# Fitting an antibody to a sulfur carrier protein

A phenylalanine stands out near the C-terminus of our target, between a pair of prolines and a short alanine-glycine-glycine tail. The target is the molybdopterin synthase sulfur carrier subunit from Actinomycetes, and the binder is an antibody Fv, numbered sequentially along each chain.

Target sequence: MAAPAVTVRYFAGARAAAGVDTETRTAGTLAELVEQVVAAHGERLERVLTACSFLVDGTQTRDRSLKLQPGVVVDVLPPFAGG

Starting heavy and light chains: VH: QVQLPESGPRLVKPSETLSLTCSVSGERITGQILKWTWIRQHPGKGLEWIGNIELEGPPKYSPSLKTRLTISIDTSKNQFYLRLNSATAADTAVYYCARIRQIPNYEKNSVHLEAVWGQGTTVTVSS VL: DIVMTQSPLSLPVTPGEPASISCRSSQSLEDEFGGTYLDWYLQKPGQSPQLLIYLVSNRASGVPDRFSGSGSGTYFTLKISRVEAEDVGVYYCMQSLQAPYTFGQGTKVEIK

Here is the predicted structure of the unmutated complex.
Amino acid sequence: MAAPAVTVRYFAGARAAAGVDTETRTAGTLAELVEQVVAAHGERLERVLTACSFLVDGTQTRDRSLKLQPGVVVDVLPPFAGG
Amino acid sequence: QVQLPESGPRLVKPSETLSLTCSVSGERITGQILKWTWIRQHPGKGLEWIGNIELEGPPKYSPSLKTRLTISIDTSKNQFYLRLNSATAADTAVYYCARIRQIPNYEKNSVHLEAVWGQGTTVTVSS
Amino acid sequence: DIVMTQSPLSLPVTPGEPASISCRSSQSLEDEFGGTYLDWYLQKPGQSPQLLIYLVSNRASGVPDRFSGSGSGTYFTLKISRVEAEDVGVYYCMQSLQAPYTFGQGTKVEIK
């Protein structure tokens, strides 16, 4: 079975780190998606992602093992307050 | 329009628990990126952050209050709470609840913040 | 804890003129990812605080464009280009880099 096509949207500082607004990837889980975008966009995005929130079809998740359905949209939002 | 009225006893005796409720109207407490916050203002003083909570995350507490403090959410009642054990006179203040919301703009891939505050409730800790 | 220091603590103003408030932090408010966690709040007389500026320079929803924020590192400024009578109140800077989030002492802006 081929991994599903998903859309990634980057916001504000995450967009700056990724260098693109939106892209399509093929990934079966959020963890796989994160691996792919880090490989494609580099260490700056990798560091920023440690602080970002992820919305999967508008719902926040912290579960990197979450399975992604075909056509799902993943929004990457940077923090507005620190830890 | 969202409103966040605070409620709870205005007078608390020393050593007892200070308990406040923030009732949320005009929206549901959801799984979006929201921080539900408590802030207080001592008489004649400035603002002090107490803590906040997100629906699916652990609460974050001011270290000076952490051992006495609980912040929690009840989505079925659409409320969030402040509980401060072992109250002392130093806890006398106006208490505010607030909600900070991050709003994505999908056309520009940007974000905006919206903050809503309750009207505040005065709590006096005295014999 | 990060200490936030505002100047001036009292600022009498004439409507139509500019005003400026500074805020200094005891350590840098920049995180390792390039974010800078400095916000500004206004508490009008008899009212709850309201968010004006977040992350140094971004206006919150509904905040007029006469308010602007700037700065970096440990030094930050809030400017009002043309003060209006409704702008009176106490202005606070706040750091949200790390808990406990801390406020400056406040700057009272009033009509002279």
């Amino acid at each position: 079975m081929a991994a599903p096509a998903v859309t990634v949207r980057y916001f504000a500082g995450a967009r700056a780190a990724a260098g693109v607004d939106t892209e399509t990837r093929t990934a079966g889980t959020l963890a796989e998606l994160v691996e792919q975008v880090v490989a494609a966009h580099g260490e700056r995005l990798e560091r920023v992602l440690t602080a970002c929130s992820f919305l999967v079809d508008g719902t926040q998740t912290r579960d990197r093992s979450l399975k992604l359905q075909p056509g799902v949209v993943v929004d990457v939002l940077p923090p507005f307050a620190g830890g | 329009q969202v409103q966040l009225p605070e409620s709870g006893p205005r007078l608390v005796k020393p050593s007892e628990t200070l308990s406040l409720t923030c009732s949320v109207s005009g929206e549901r407490i959801t799984g979006q990126i929201l921080k539900w916050t408590w802030i207080r203002q001592h008489p004649g003083k400035g603002l002090e952050w107490i803590g906040n909570i997100e629906l699916e995350g652990p609460p974050k507490y001011s270290p000076s209050l952490k051992t006495r403090l609980t912040i929690s959410i009840d989505t079925s009642k659409n409320q969030f709470y402040l509980r401060l054990n072992s109250a002392t006179a130093a806890d006398t203040a106006v208490y505010y609840c607030a909600r900070i919301r991050q709003i994505p703009n999908y056309e520009k891939n940007s974000v905006h913040l919206e903050a809503v505050w309750g009207q505040g409730t005065t709590v006096t800790v005295s014999s | 804890d990060i200490v936030m220091t505002q100047s001036p603590l009292s600022l009498p103003v004439t409507p139509g003129e500019p005003a400026s408030i500074s805020c200094r932090s005891s350590q840098s408010l920049e995180d390792e990812f390039g974010g800078t966690y400095l916000d500004w709040y206004l508490q009008k007389p008899g009212q709850s605080p309201q968010l004006l500026i977040y992350l140094v320079s971004n206006r919150a929803s509904g905040v007029p464009d006469r308010f602007s924020g700037s700065g970096s590192g440990t030094y930050f400024t809030l400017k009002i280009s043309r003060v209006e009578a409704e702008d009176v109140g106490v202005y606070y800077c706040m750091q949200s880099l790390q808990a406990p989030y801390t406020f400056g002492q406040g700057t009272k802006v009033e009509i002279k």

All structures and binding effects here come from computation, and none from experiment. Each round alters the working design, the best so far, and is compared with it.

## Heavy-chain loops at the target's Ala12 and Gln60

In round 1, methionine in place of heavy Asn109 leaves a far weaker predicted binder. The asparagine, in CDR-H3, hydrogen-bonds with the target's Tyr10, Ala12, Arg15 and Asp21. With methionine, the complex cannot be modelled reliably. A long, nonpolar side chain may fit this polar spot poorly, and asparagine stays.

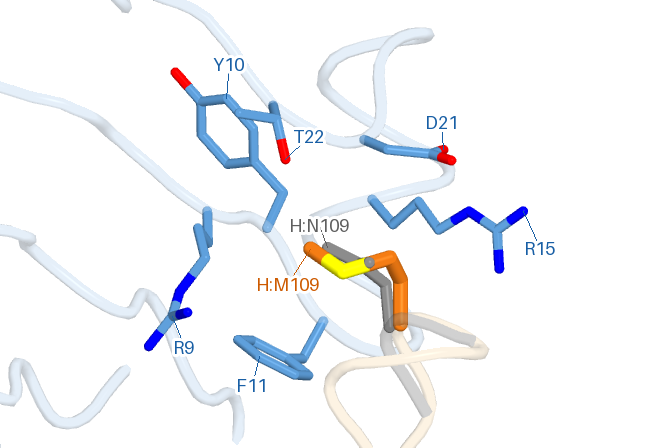
Methionine in place of heavy Asn109 near the target's Tyr10, Arg15 and Asp21, with the old side chain gray, the new one orange and target residues blue. In every panel, a dashed line is a polar contact in that particular model; the text follows the consensus of the predictions, so the two can differ.

In round 2, with leucine in place of heavy Ile33, the modelled bond with the target is stronger. Both isomers rest against the target's Leu55, Gln60 and Leu77, but leucine adds a backbone hydrogen bond to Gln60, and neighbouring heavy Gln32 now engages the target's Thr59 and Gln60. Moving the branch away from the backbone may let CDR-H1 settle closer. Leucine is kept.

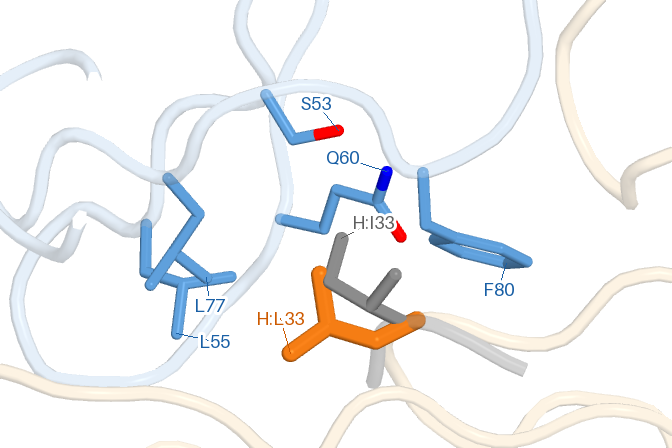
Leucine in place of heavy Ile33, with the target's Leu55, Gln60 and Leu77.

The prediction for round 3, asparagine in place of heavy Gln32, is a gain. The shorter amide keeps the hydrogen bond to the target's Gln60 backbone, adds another to Gly58 and lies against Leu55. Its reach seems better matched to this strand edge, and it joins the working design.

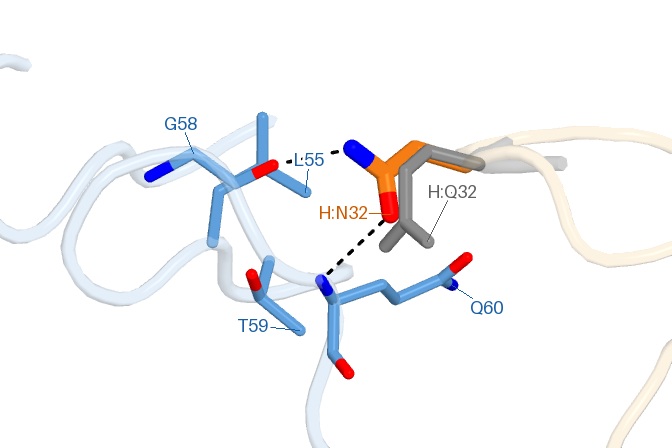
Asparagine in place of heavy Gln32, with the target's Leu55, Gly58, Thr59 and Gln60.

Round 4, serine in place of heavy Asn109, is predicted to make little difference to affinity. Serine gives up the bonds to the target's Tyr10 and Asp21, but its backbone pairs with Ala12 and bonds to Arg15. Fit may therefore matter more here than the amide does. Asparagine remains.

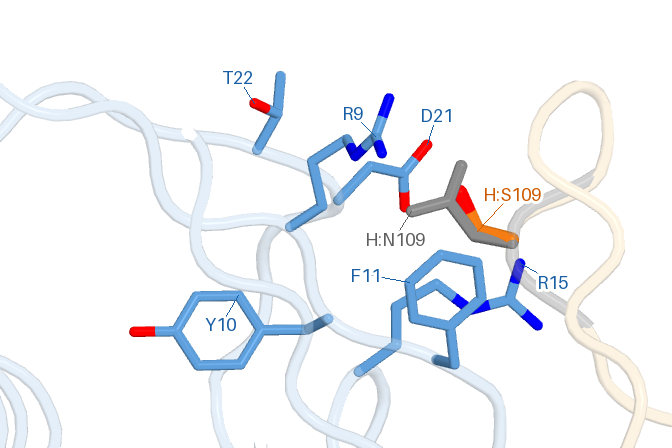
Serine in place of heavy Asn109, with the target's Tyr10, Arg15 and Asp21.

## Around Phe80 and the target's tail

In round 5, valine in place of light Ser96 gives an equally good binder in the model. Either residue touches the target's Ala81 and bonds backbone to backbone with Gly82, which requires no hydroxyl. Serine stays.

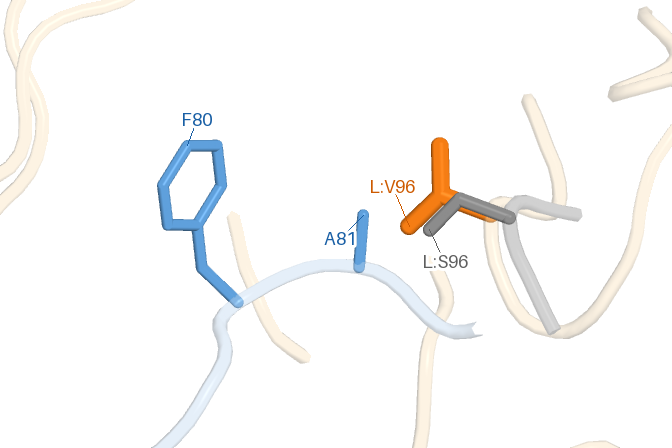
Valine in place of light Ser96, with the target's Phe80 and Ala81.

Round 6 puts glycine in place of heavy Leu55, valine in place of heavy Ile100 and leucine in place of heavy Val111, and predicted binding is far weaker. Leu111 fits more closely against the target's Phe11, Ala12, Leu77 and Pro78. However, the shorter Val100 loses the target's Phe80, and heavy Glu54, next to the new glycine, loses its salt bridge with the target's Arg62. These losses may outweigh the added packing, though no single substitution can be blamed. None is kept.

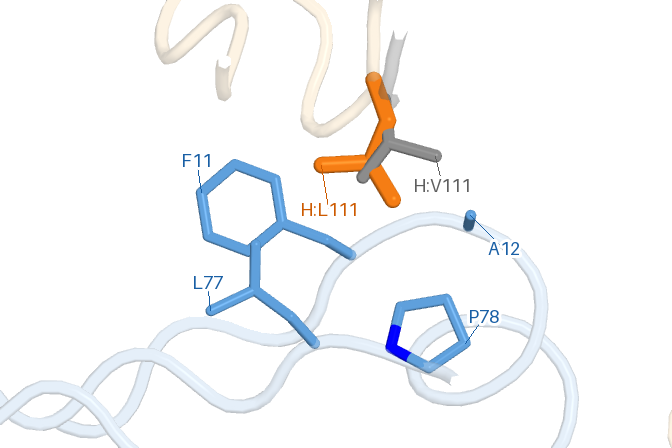
Leucine in place of heavy Val111, with the target's Phe11, Ala12, Leu77 and Pro78.

For round 7, glycine in place of light Ser96, the computed verdict is no real change. Glycine only grazes the target's Ala81 and Gly82, and heavy Lys60 and light Tyr101 lose their hydrogen bonds to Gly82. The contacts do not explain why this costs so little. Serine is retained.

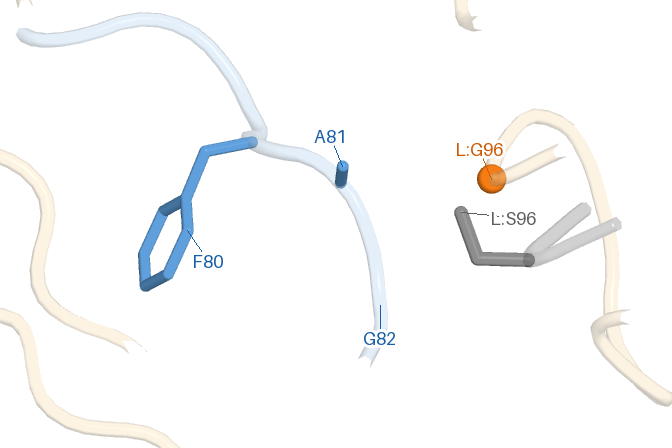
Glycine in place of light Ser96, with the target's Phe80, Ala81 and Gly82.

Round 8, leucine in place of heavy Lys35 with methionine in place of heavy Gln102, signals a possible affinity gain in the model. Leucine touches the target's Phe80 as lysine did, but brings no charge to the ring. Methionine trades a hydrogen bond to the target's Pro78 backbone for packing against that proline, while still touching Leu77 and Phe80. A less polar lining plausibly suits this hydrophobic patch. Both are carried forward, with the credit undivided.

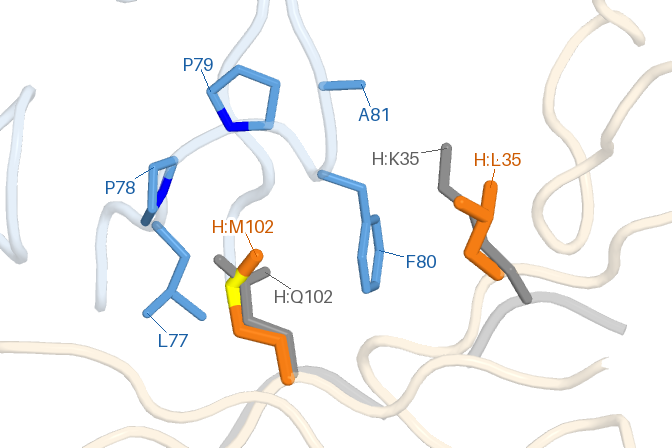
Methionine in place of heavy Gln102 and leucine in place of heavy Lys35, with the target's Leu77, Pro78 and Phe80.

## The heavy chain's side of the interface

In round 9, proline in place of heavy Gly31 makes for a weaker predicted binder. Neither residue does more than brush the target's Gln60, but adjacent heavy Asn32 stops packing against the target's Leu55 and Gln60. Proline's rigid backbone probably shifts the loop, so glycine stays.

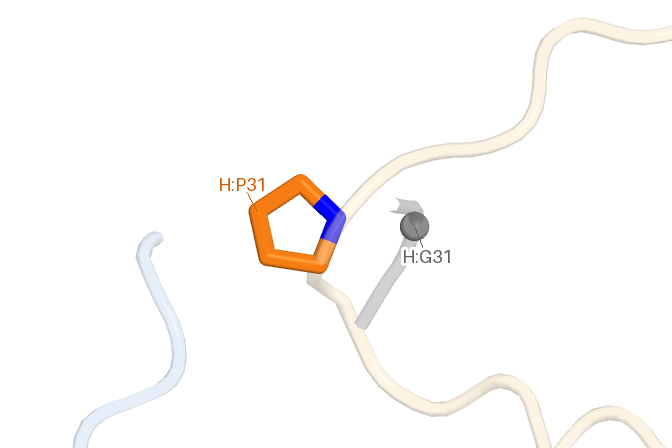
Proline in place of heavy Gly31, with no target residue near enough to draw.

Round 10 brings phenylalanine in place of heavy Leu33, lysine in place of heavy Ile100 and tyrosine in place of heavy Asn105, and the modelled bond is far weaker. Phe33 keeps leucine's partners and adds packing on the target's Gln60. Tyr105 finds no lasting partner, where asparagine skimmed the target's Phe11. Lys100 loses the target's Phe80, making a charge at this hydrophobic position one suspect among the substitutions. All are dropped.

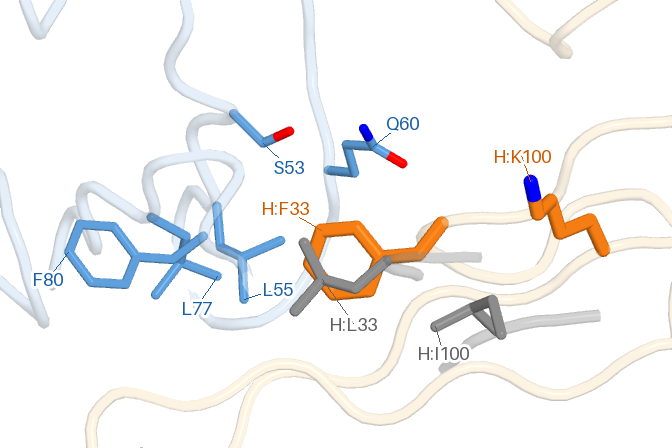
Phenylalanine in place of heavy Leu33 and lysine in place of heavy Ile100, with the target's Leu55, Gln60, Leu77 and Phe80.

The prediction for round 11, aspartate in place of heavy Glu54 with isoleucine in place of heavy Asn109, is a large loss. Aspartate keeps the charge but seems too short, losing both the salt bridge to the target's Arg62 and contact with Phe80. Isoleucine touches the target's Phe11 but forfeits asparagine's hydrogen bonds, including the backbone pairing with Ala12. Either could be responsible, and neither is kept.

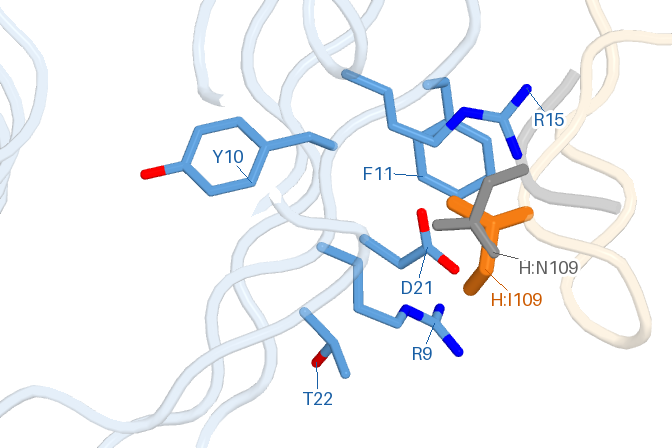
Isoleucine in place of heavy Asn109, with the target's Tyr10, Phe11 and Asp21.

Round 12, glycine in place of heavy Asn109, is computed to be roughly neutral for affinity. The bonds to the target's Tyr10 and Asp21 go, while the pairing with Ala12 survives. As with serine, a small residue that preserves this backbone bond appears sufficient. The working design is unchanged.

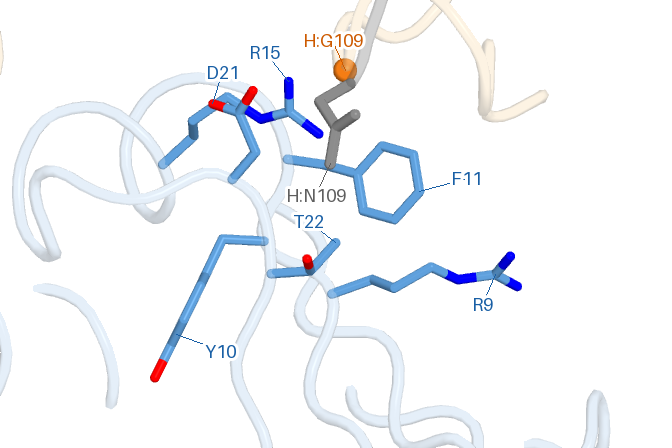
Glycine in place of heavy Asn109, with the target's Tyr10, Arg15 and Asp21.

In round 13, glycine in place of heavy Leu34 and alanine in place of heavy Glu56 leave a much weaker predicted binder. The old residues hardly meet the target, and alanine even gains contact with its Gln60. Yet heavy Asn32 loses its hold on the target's Leu55 and Gln60. Perhaps Leu34 supports CDR-H1 from behind, though this pair cannot prove it. Both are discarded.

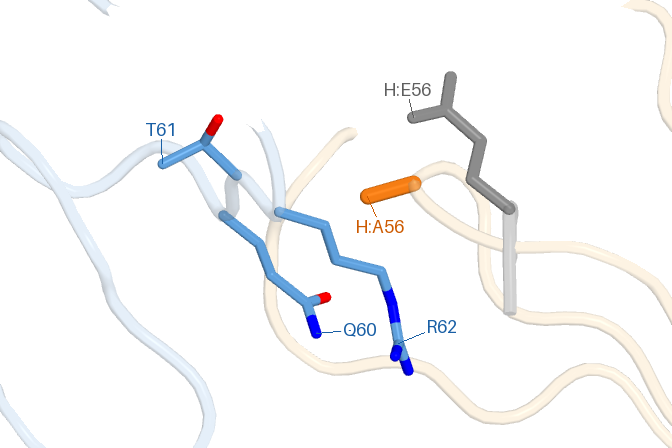
Alanine in place of heavy Glu56, with the target's Gln60, Thr61 and Arg62.

In round 14, with serine in place of heavy Asn32 and asparagine in place of heavy Leu33, binding is modelled as weaker. The hydrogen bonds to the target's Gly58 and Gln60 persist, but position 32 no longer lies against its Leu55 and Gln60, and position 33 loses its Leu77. This surface seems to need packing as well as hydrogen bonds. Neither substitution is kept.

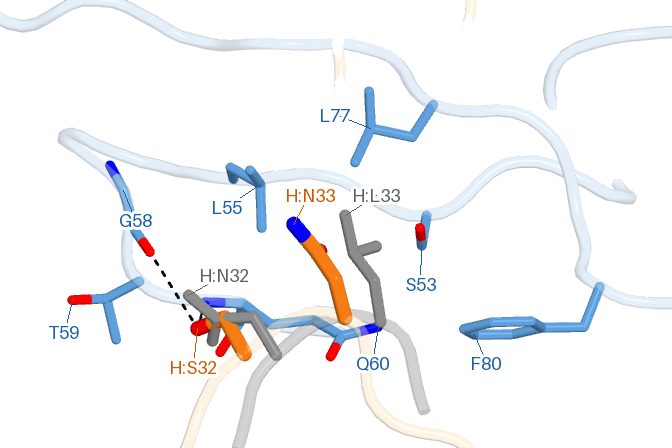
Serine in place of heavy Asn32 and asparagine in place of heavy Leu33, with the target's Leu55, Gly58, Gln60 and Leu77.

## From the target's Arg62 to its tail

Round 15 places phenylalanine at heavy Leu55, tryptophan at heavy Lys108 and phenylalanine at light Tyr101, and the predicted result is essentially no change. Trp108 retains the backbone bond to the target's Arg15, while Phe55 loses the one to its Arg62. Phe101 still touches the target's Ala81 but, lacking a hydroxyl, cannot bond to Gly82. Light Leu97 now bonds to that glycine, perhaps compensating. The set is not adopted.

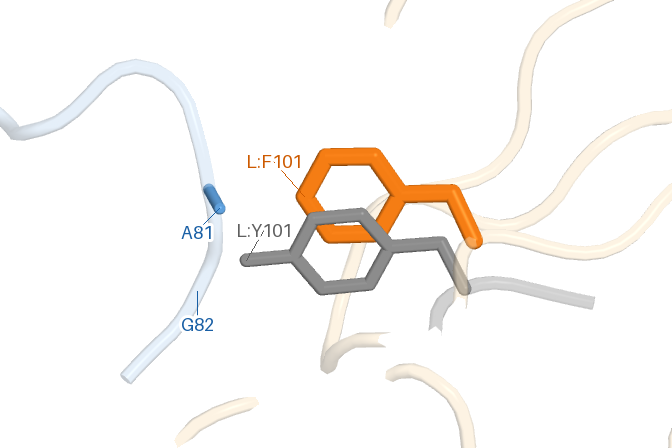
Phenylalanine in place of light Tyr101, with the target's Ala81 and Gly82.

Round 16 combines leucine in place of heavy Gly57, glycine in place of heavy Asn109 and isoleucine in place of light Leu97, and the model indicates a possible affinity gain. Leu57 lies against the target's Arg62, which glycine scarcely reached. Gly109 and Ile97 keep backbone bonds to the target's Ala12 and Gly83 respectively, and light Glu32 and Phe33 gain contacts with its Arg44 and Gly13. Since Gly109 alone was neutral, the benefit probably involves the other substitutions. All are carried forward.

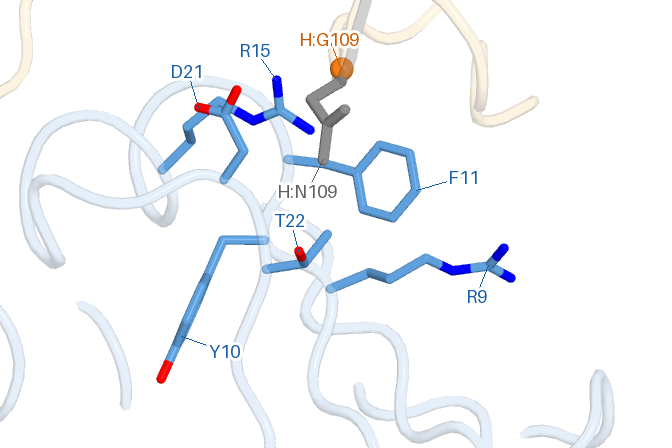
Glycine in place of heavy Asn109, with the target's Tyr10, Arg15 and Asp21.

In round 17, glutamine in place of heavy Met102 yields an equally good predicted binder. This reversal restores the hydrogen bond to the target's Pro78 and keeps contact with Phe80, at the cost of packing on Leu77 and Pro78. The even trade hints that heavy Leu35 mattered more in round 8, although the background has since changed. Methionine stays.

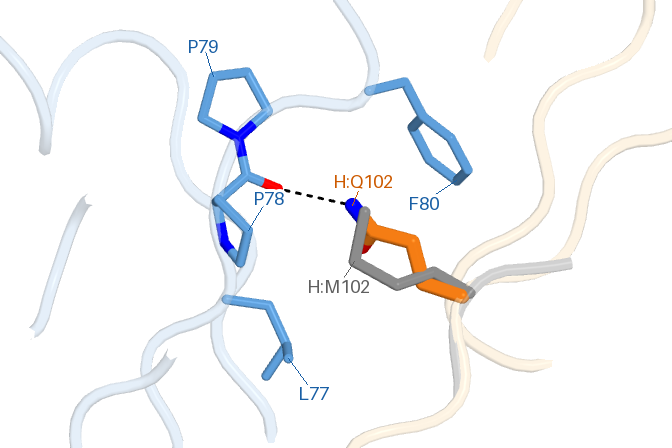
Glutamine in place of heavy Met102, with the target's Leu77, Pro78 and Phe80.

In round 18, with tryptophan in place of light Ile97, the computed bond is about as strong as in the working design. The backbone bond to the target's Gly83 persists and the ring touches Gly82, while light Glu32 loses its bond to the target's Arg44. Extra bulk brings no evident advantage, so isoleucine stays.

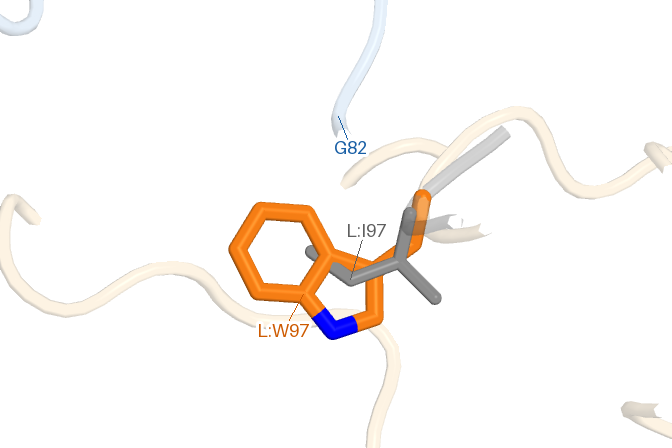
Tryptophan in place of light Ile97, with the target's Gly82.

## The interface as a whole

The best design is the one from round 16, predicted to bind far better than the start, with a confidently modelled interface. It carries heavy Asn32, Leu33, Leu35, Leu57, Met102 and Gly109, and light Ile97.

Its sequences: VH: QVQLPESGPRLVKPSETLSLTCSVSGERITGNLLLWTWIRQHPGKGLEWIGNIELELPPKYSPSLKTRLTISIDTSKNQFYLRLNSATAADTAVYYCARIRMIPNYEKGSVHLEAVWGQGTTVTVSS VL: DIVMTQSPLSLPVTPGEPASISCRSSQSLEDEFGGTYLDWYLQKPGQSPQLLIYLVSNRASGVPDRFSGSGSGTYFTLKISRVEAEDVGVYYCMQSIQAPYTFGQGTKVEIK

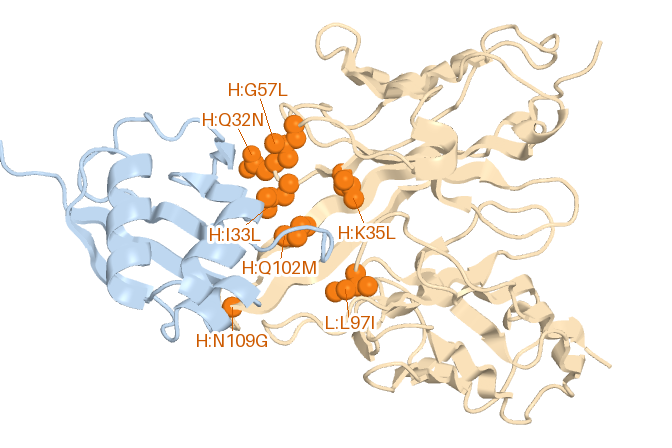
The whole final complex, with the target pale blue, the binder pale orange and side chains that differ from the start as orange spheres.

The predictions favor uncharged packing on the target's Phe80 from heavy Leu35 and Ile100, with methionine or glutamine at heavy 102. Along the target's Leu55, Gly58, Gln60 and Leu77, they favor a short amide at heavy 32 and leucine at heavy 33. The target's Arg62 is met by glutamate at heavy 54 and leucine at heavy 57.

Beside the target's Ala12, heavy 109 can be asparagine, serine or glycine, each preserving the backbone pairing. The target's tail is held largely through its backbone, and light 96 and 97 tolerate varied side chains. Other contacts were never varied directly: heavy Pro104 and Tyr106 cover the target's Phe11, and light Glu32 pairs with its Arg47.

The predictions argue against large hydrophobic residues at heavy 109 and proline at heavy 31. On weaker evidence, from combined substitutions, they also discourage shortening heavy Glu54, shrinking or charging heavy Ile100, replacing heavy Leu34 or Leu55 with glycine, and giving up the packing at heavy 32 and 33.